An exposed tryptophan, just ahead of a pair of closely spaced cysteines, marks the binding site on this thioredoxin-related protein from Bacteroidota. The binder is a 63-residue minibinder with two helices joined by a loop.

Target sequence: MKAILLILLLGAYVSASAQQWVSDYDAALQTAAEEDKAVVLVFSGSDWCAPCIKLDRDIWQDASFQERAAKAFVFYRADFPRKKENQLSEALAEKNAQLAERYNQRGAFPLVVVLNPEGEVLGQTGYKKLSPTEYLEILESFVP

Starting binder sequence: DEEDEAIREEFDRAMDKLAEKYGEEEYKAPEGDTPFARLMFPYYRRYVRKKKELKEKKAAAQQ

A model of the two together, with the target as the first chain:
């Protein structure tokens, strides 16, 4: 009887530890509005873009960065994988292509765009060989 | 199916051609602004559009 409740609680904790990336862009905007945060929209080529992979390894996966950044930012990754085994769902691929048409027309990878909850650009940057702290300070500098 | 695979093969061929010309390992721009990245978007958009059109064609045929 109480074992069912324990299983549900454990499931919730596992989910909370797994990811800073919001899986839906429109939900990211909504969360940012509700929590008075900005959105960080990251254009990435996860299986071909060397500086994107380095940015992920050195910044996005840093636990201190994740904890500190979550206080001000909601993160969405618009990925553009090349390999068939990494292809996204049709709906997600279409959404990411639409985002690139609006925010990344020249095709910069990586491109990191900071948005307000209405989708207006506050600033943008790319890969920089900086510490997680220094990189976060750049992102924070775009928010009024 | 064969149509879906043909659309995928067209995209793969275009990506291979771009990689051959510009070399994936040779792009080192600090911001990632490379010819490969800039040129892949038209092909990616074409791929996404063709997949959407195929899905719509199949849905219409089942009505």
């Amino acid at each position: 009887m109480k074992a069912i409740l324990l299983i549900l609680l454990l499931g919730a904790y596992v989910s909370a530890s797994a990811q800073q990336w919001v899986s839906d862009y429109d939900a990211a905007l909504q969360t940012a509005a509700e929590e008075d945060k900005a959105v960080v929209l990251v254009f990435s080529g996860s299986d071909w873009c060397a500086p994107c992979i380095k940015l992920d390894r050195d910044i996005w996966q840093d636990a201190s960065f994740q904890e500190r950044a979550a206080k001000a930012f909601v993160f969405y990754r618009a990925d553009f994988p090349r390999k068939k085994e990494n292809q996204l769902s049709e709906a997600l691929a279409e959404k990411n292509a639409q985002l690139a048409e609006r925010y990344n027309q020249r095709g910069a990878f990586p491109l990191v765009v900071v948005l307000n909850p209405e989708g207006e650009v506050l600033g943008q940057t790319g890969y920089k060989k900086l510490s997680p702290t220094e990189y976060l300070e750049i992102l924070e500098s775009f928010v009024p | 199916d064969e149509e879906d695979e043909a659309i995928r093969e067209e995209f793969d061929r275009a990506m291979d051609k771009l990689a051959e010309k510009y070399g994936e390992e040779e792009y080192k721009a600090p911001e990632g602004d490379t010819p490969f990245a800039r040129l892949m978007f038209p092909y990616y958009r074409r791929y996404v559009r063709k997949k959407k059109e195929l899905k719509e064609k199949k849905a219409a045929a089942q009505q």

All structures and outcomes here are a structural model's predictions, plausible but untested by experiment. Every swap is in the binder, and each mutant is compared with the template, the best design so far.

## Position 55

Our model estimates that K to R at position 55 boosts binding. On the second helix, the lysine only grazes target E90, whereas arginine forms salt bridges with both E90 and E94. Its broad charged group apparently more than repays the loss of binder K52's bridge to target E94. This mutant becomes the template.

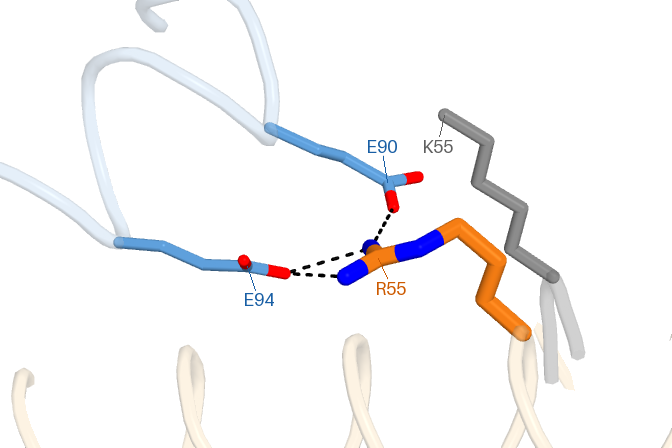
K to R at position 55, with the old side chain in gray, the new one in orange, and target E90 and E94 in blue. In every panel, a dashed line is a polar contact in that particular model; the discussion ignores those that don't recur across predictions.

## Position 41

Following F to I at position 41, the complex is predicted to be less stable. This second-helix phenylalanine lies against target F80, A100, G107 and F109. Isoleucine reaches only G107, and likely leaves the patch underfilled. The template keeps F41.

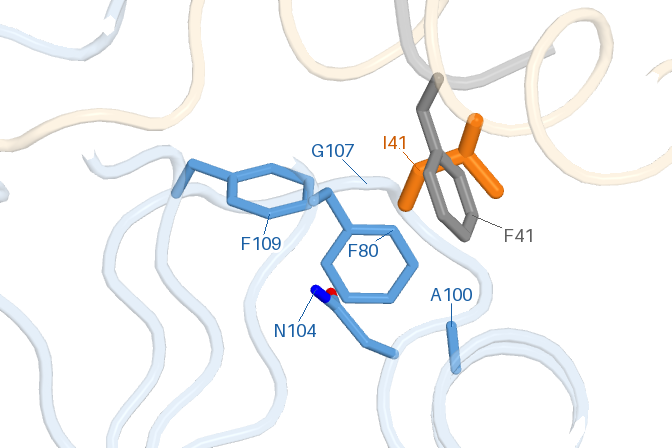
F to I at position 41, with target F80, A100, G107 and F109.

## Position 36

For the mutant with F to W at position 36, predicted binding deteriorates sharply. The phenylalanine, early in the second helix, rests on target W48. With tryptophan the model cannot place the binder reliably, perhaps because the double ring is too bulky. The swap is dropped.

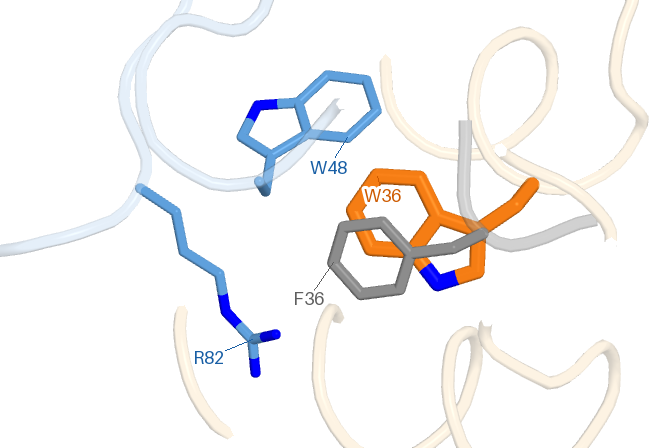
F to W at position 36, with target W48 and R82.

## Position 11

Our model estimates that F to Q at position 11 greatly diminishes binding. The first-helix ring leans on target R82, and the glutamine mutant has no dependable docked structure. A flat aromatic face may support the arginine better than a flexible amide does. F11 stays.

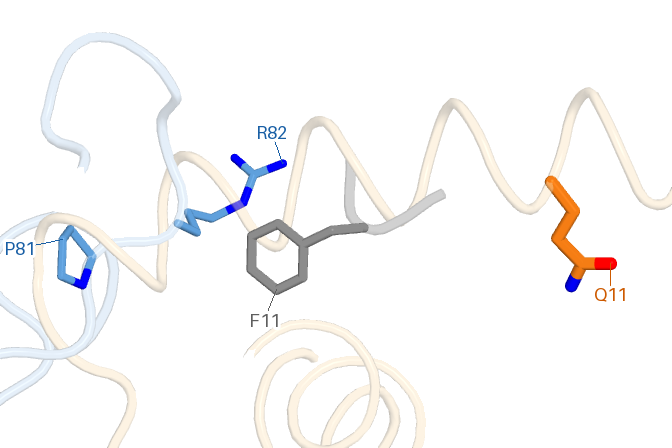
F to Q at position 11, overlaid on the template's pose, with target P81 and R82.

## Position 36 again

Following F to Q at position 36, the modelled complex is far less stable. The swap removes the ring that meets target W48, and the binder's placement becomes uncertain. Together with the tryptophan mutant, this suggests a preference for a nonpolar ring of moderate size. The template is unchanged.

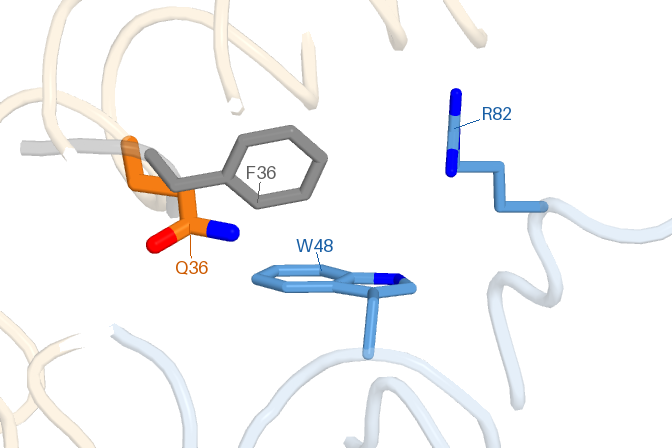
F to Q at position 36, with target W48 and R82.

## Positions 28 and 41

With K to N at position 28 and F to Y at position 41, binding is expected to deteriorate severely. In the template, K28 ends the first helix against target A50, and F41 fills the patch beside target F109. The mutant yields no trustworthy arrangement. Burying tyrosine's hydroxyl could be costly, but neither swap is tested alone, and neither is kept.

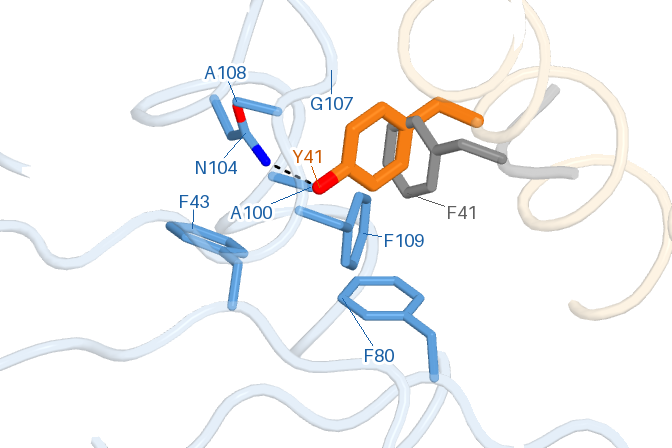
F to Y at position 41, with target F80, A100, G107 and F109.

## Position 30

Our model estimates that P to E at position 30 strengthens binding. The loop proline only skims target P51 and Y127, while glutamate forms a salt bridge with target K129. Nearby, binder E26 gains a hydrogen bond to the backbone of target A50. Binder A29 settles on target P51 and hydrogen bonds through its backbone to target K54. Both the new charge and a less constrained loop may contribute. The swap is carried forward.

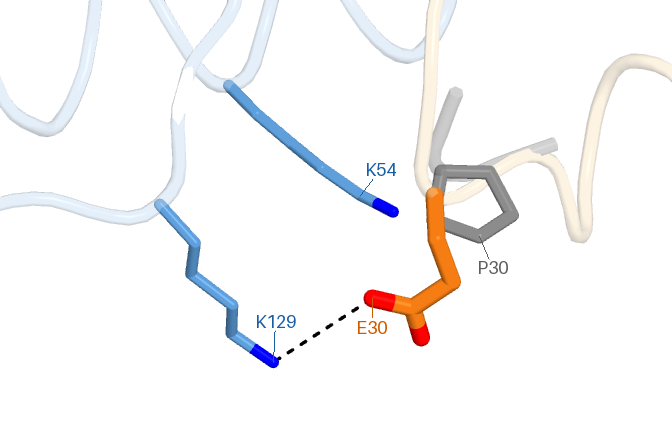
P to E at position 30, with target K54 and K129.

## Position 15

Following M to I at position 15, the computed complex is much less stable. Both side chains contact target R82 from the first helix, although binder Y44 loses touch with target P81. These contacts do not explain so large a drop. The template retains M15.

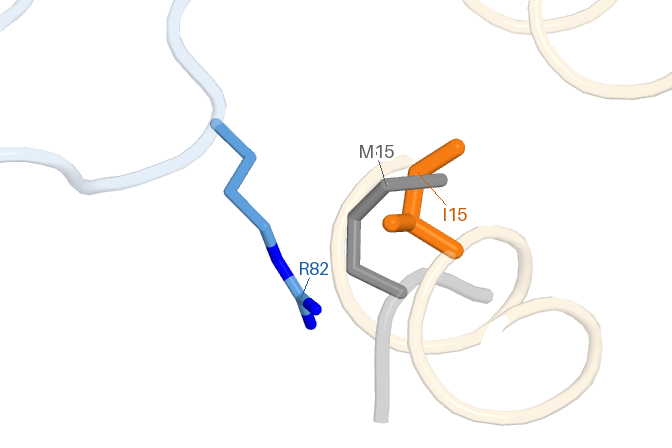
M to I at position 15, with target R82.

## Position 51

For the mutant with K to H at position 51, modelled binding deteriorates greatly. The second-helix lysine lies along target E90 and pairs with its charge. Histidine, shorter and mostly neutral, hardly reaches it. Binder R55 also loses its bridge to target E94, and binder R38 comes near the similarly positive target R106. Poorer charge matching is the likely cause, and K51 stays.

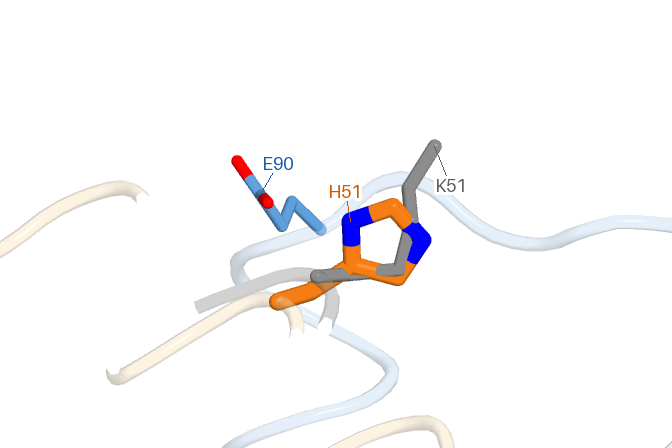
K to H at position 51, with target E90.

## Positions 8 and 48

Our model estimates that R to E at position 8 with V to M at position 48 strongly diminishes binding. On the first helix, arginine hydrogen bonds to the backbone of target R82 and rests against K84, while glutamate makes no lasting contact. On the second, methionine trades valine's contacts with target A93 and E94 for F80 and A97. Binder Y47 also loses its hydrogen bond to target Q87. Either swap could be responsible, and both are dropped.

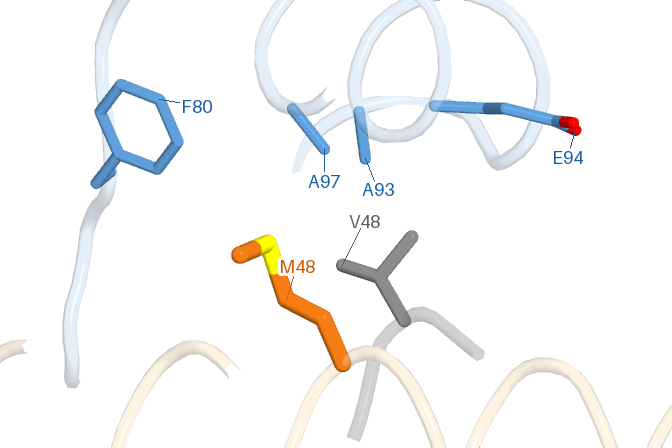
V to M at position 48, with target F80, A93, E94 and A97.

## Positions 19 and 40

Following A to D at position 19 and M to F at position 40, the complex is predicted to be more stable. On the first helix, aspartate forms a salt bridge with target R82, where alanine has no steady partner. On the second, phenylalanine keeps methionine's contact with target W48 and adds F80 and R82. These gains seem to outweigh losing binder D33's backbone hydrogen bond with target F109 and binder Y44's contact with target P81. The credit cannot be divided, and both swaps enter the template.

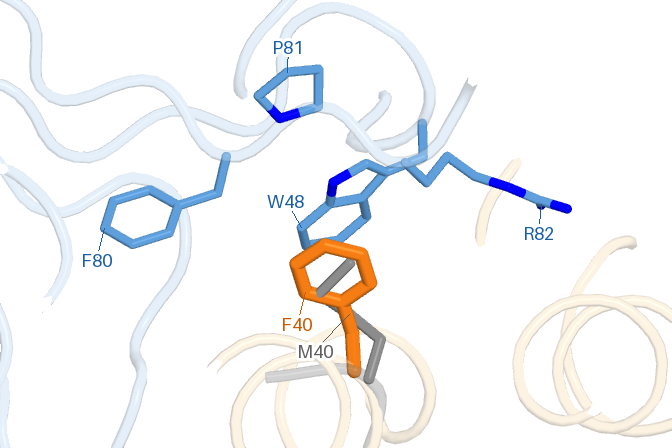
M to F at position 40, with target W48, F80, P81 and R82.

## Positions 32 and 36

With G to W at position 32 and F to Y at position 36, predicted binding deteriorates. The loop glycine barely meets the target, whereas tryptophan covers target A108, P110, G126 and Y127. Tyrosine keeps the contact with target W48 and hydrogen bonds to R82. Binder D16 and D33 also gain polar contacts, though binder F11 leaves target R82. That loss or loop strain might offset the gains, but the contacts give no clear explanation. Neither swap is kept.

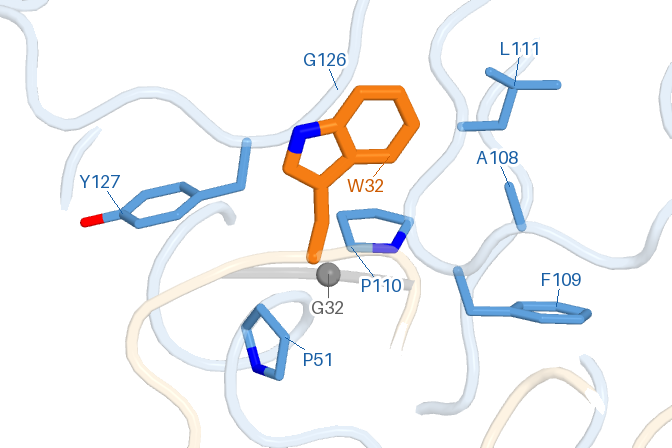
G to W at position 32, with target A108, P110, G126 and Y127.

## Positions 8 and 27

Our model estimates that R to M at position 8 with Y to D at position 27 weakens binding. Methionine lies against target K84 and Q87 but cannot make arginine's hydrogen bond to the target R82 backbone, and binder Y47 again loses its bond to target Q87. Position 27, late in the first helix, only brushes target A50 either way. This points toward position 8 without isolating it. The template stands.

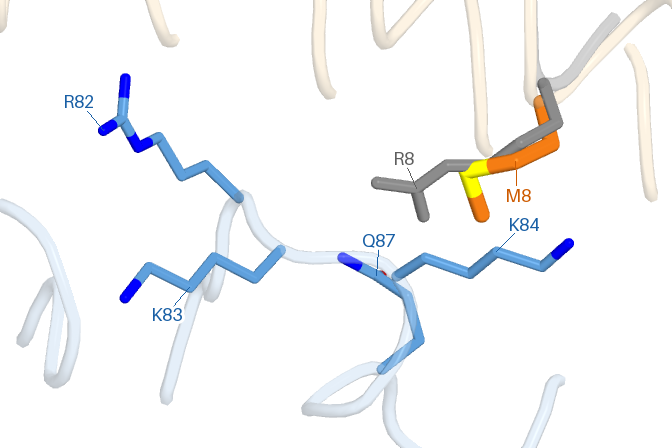
R to M at position 8, with target R82, K84 and Q87.

## Position 45

Following R to M at position 45, the modelled complex is more stable. The second-helix arginine forms a salt bridge with target E101, while methionine nestles against both A97 and E101. Binder F41 also exchanges its contact with target F80 for one with R106. Nonpolar packing seems worth more here than the charge pair. M45 joins the template.

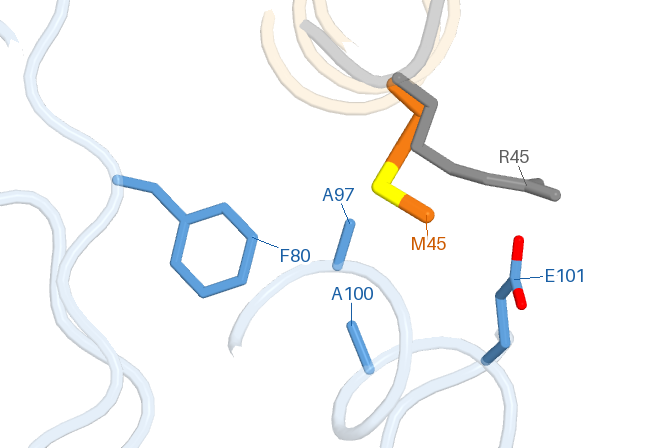
R to M at position 45, with target F80, A97, A100 and E101.

## Position 26

For the mutant with E to W at position 26, binding is expected to deteriorate. The first-helix glutamate lies against target W48 and hydrogen bonds to the A50 backbone, whereas tryptophan merely grazes target R82. Binder A29 also loses its hold on target P51 and K54, suggesting that the glutamate helps seat the loop. E26 stays.

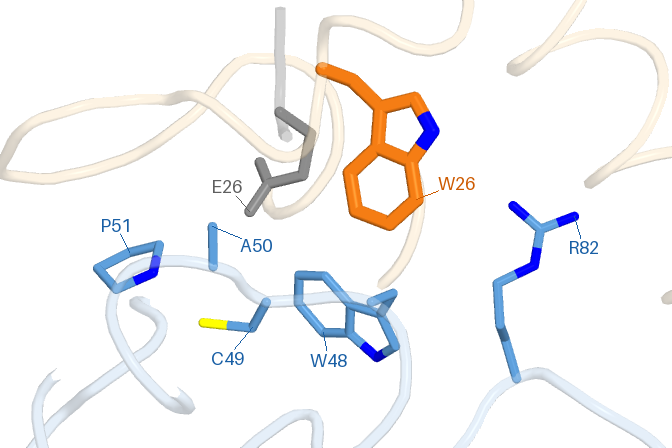
E to W at position 26, with target W48, A50, P51 and R82.

## Position 11 again

Our model estimates that F to Q at position 11 diminishes binding on the current template. Glutamine makes no lasting target contact in place of the ring's packing against target R82. The penalty is smaller than before, possibly because the swaps adopted since then help hold the binder in place. F11 is retained.

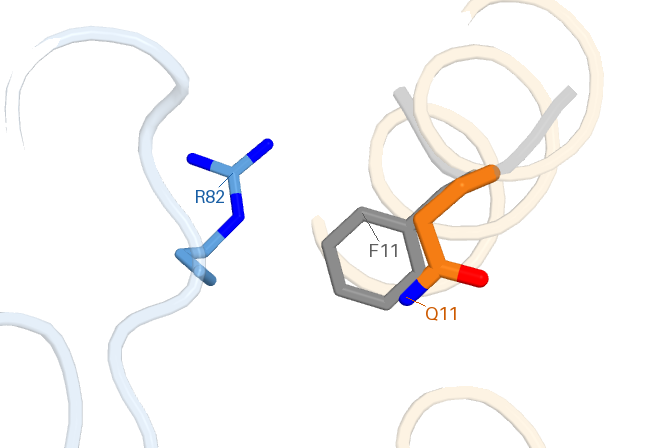
F to Q at position 11, with target R82.

## The resulting design

The best design carries A to D at position 19, P to E at position 30, M to F at position 40, R to M at position 45 and K to R at position 55. It is predicted to bind far better than the start, with a confidently modelled interface.

Final binder sequence: DEEDEAIREEFDRAMDKLDEKYGEEEYKAEEGDTPFARLFFPYYMRYVRKKKELREKKAAAQQ

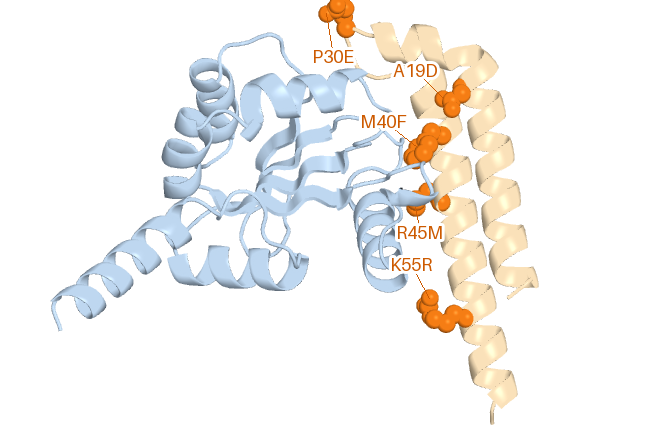
The final complex, with the target in pale blue, the binder in pale orange, and side chains that differ from the start as orange spheres.

## What this target wants

The predictions favor a nonpolar center on the binder's second helix: phenylalanines at positions 36 and 40 against target W48, another at 41 beside target A100 and F109, and methionine at 45 over target A97. They also favor surrounding target R82 from the first helix, with a backbone hydrogen bond from R8, packing from F11 and M15, and a salt bridge from D19. The support for binder D19 and F40 comes only as a pair.

Around this center, the model prefers complementary charges on long side chains. Binder K51 and R55 face the acidic patch of target E90 and E94, and binder E30 faces target K54 and K129. Binder E26 adds a hydrogen bond to the target backbone nearby.

The predictions argue against replacing the phenylalanines at 11, 36 or 41, placing isoleucine at 15, or removing the charged side chains at 8, 26 or 51, although position 8 is only tested alongside other swaps. Bulk alone is a poor guide, since every mutant that introduces a tryptophan is predicted to bind less well, even when it touches more of the target.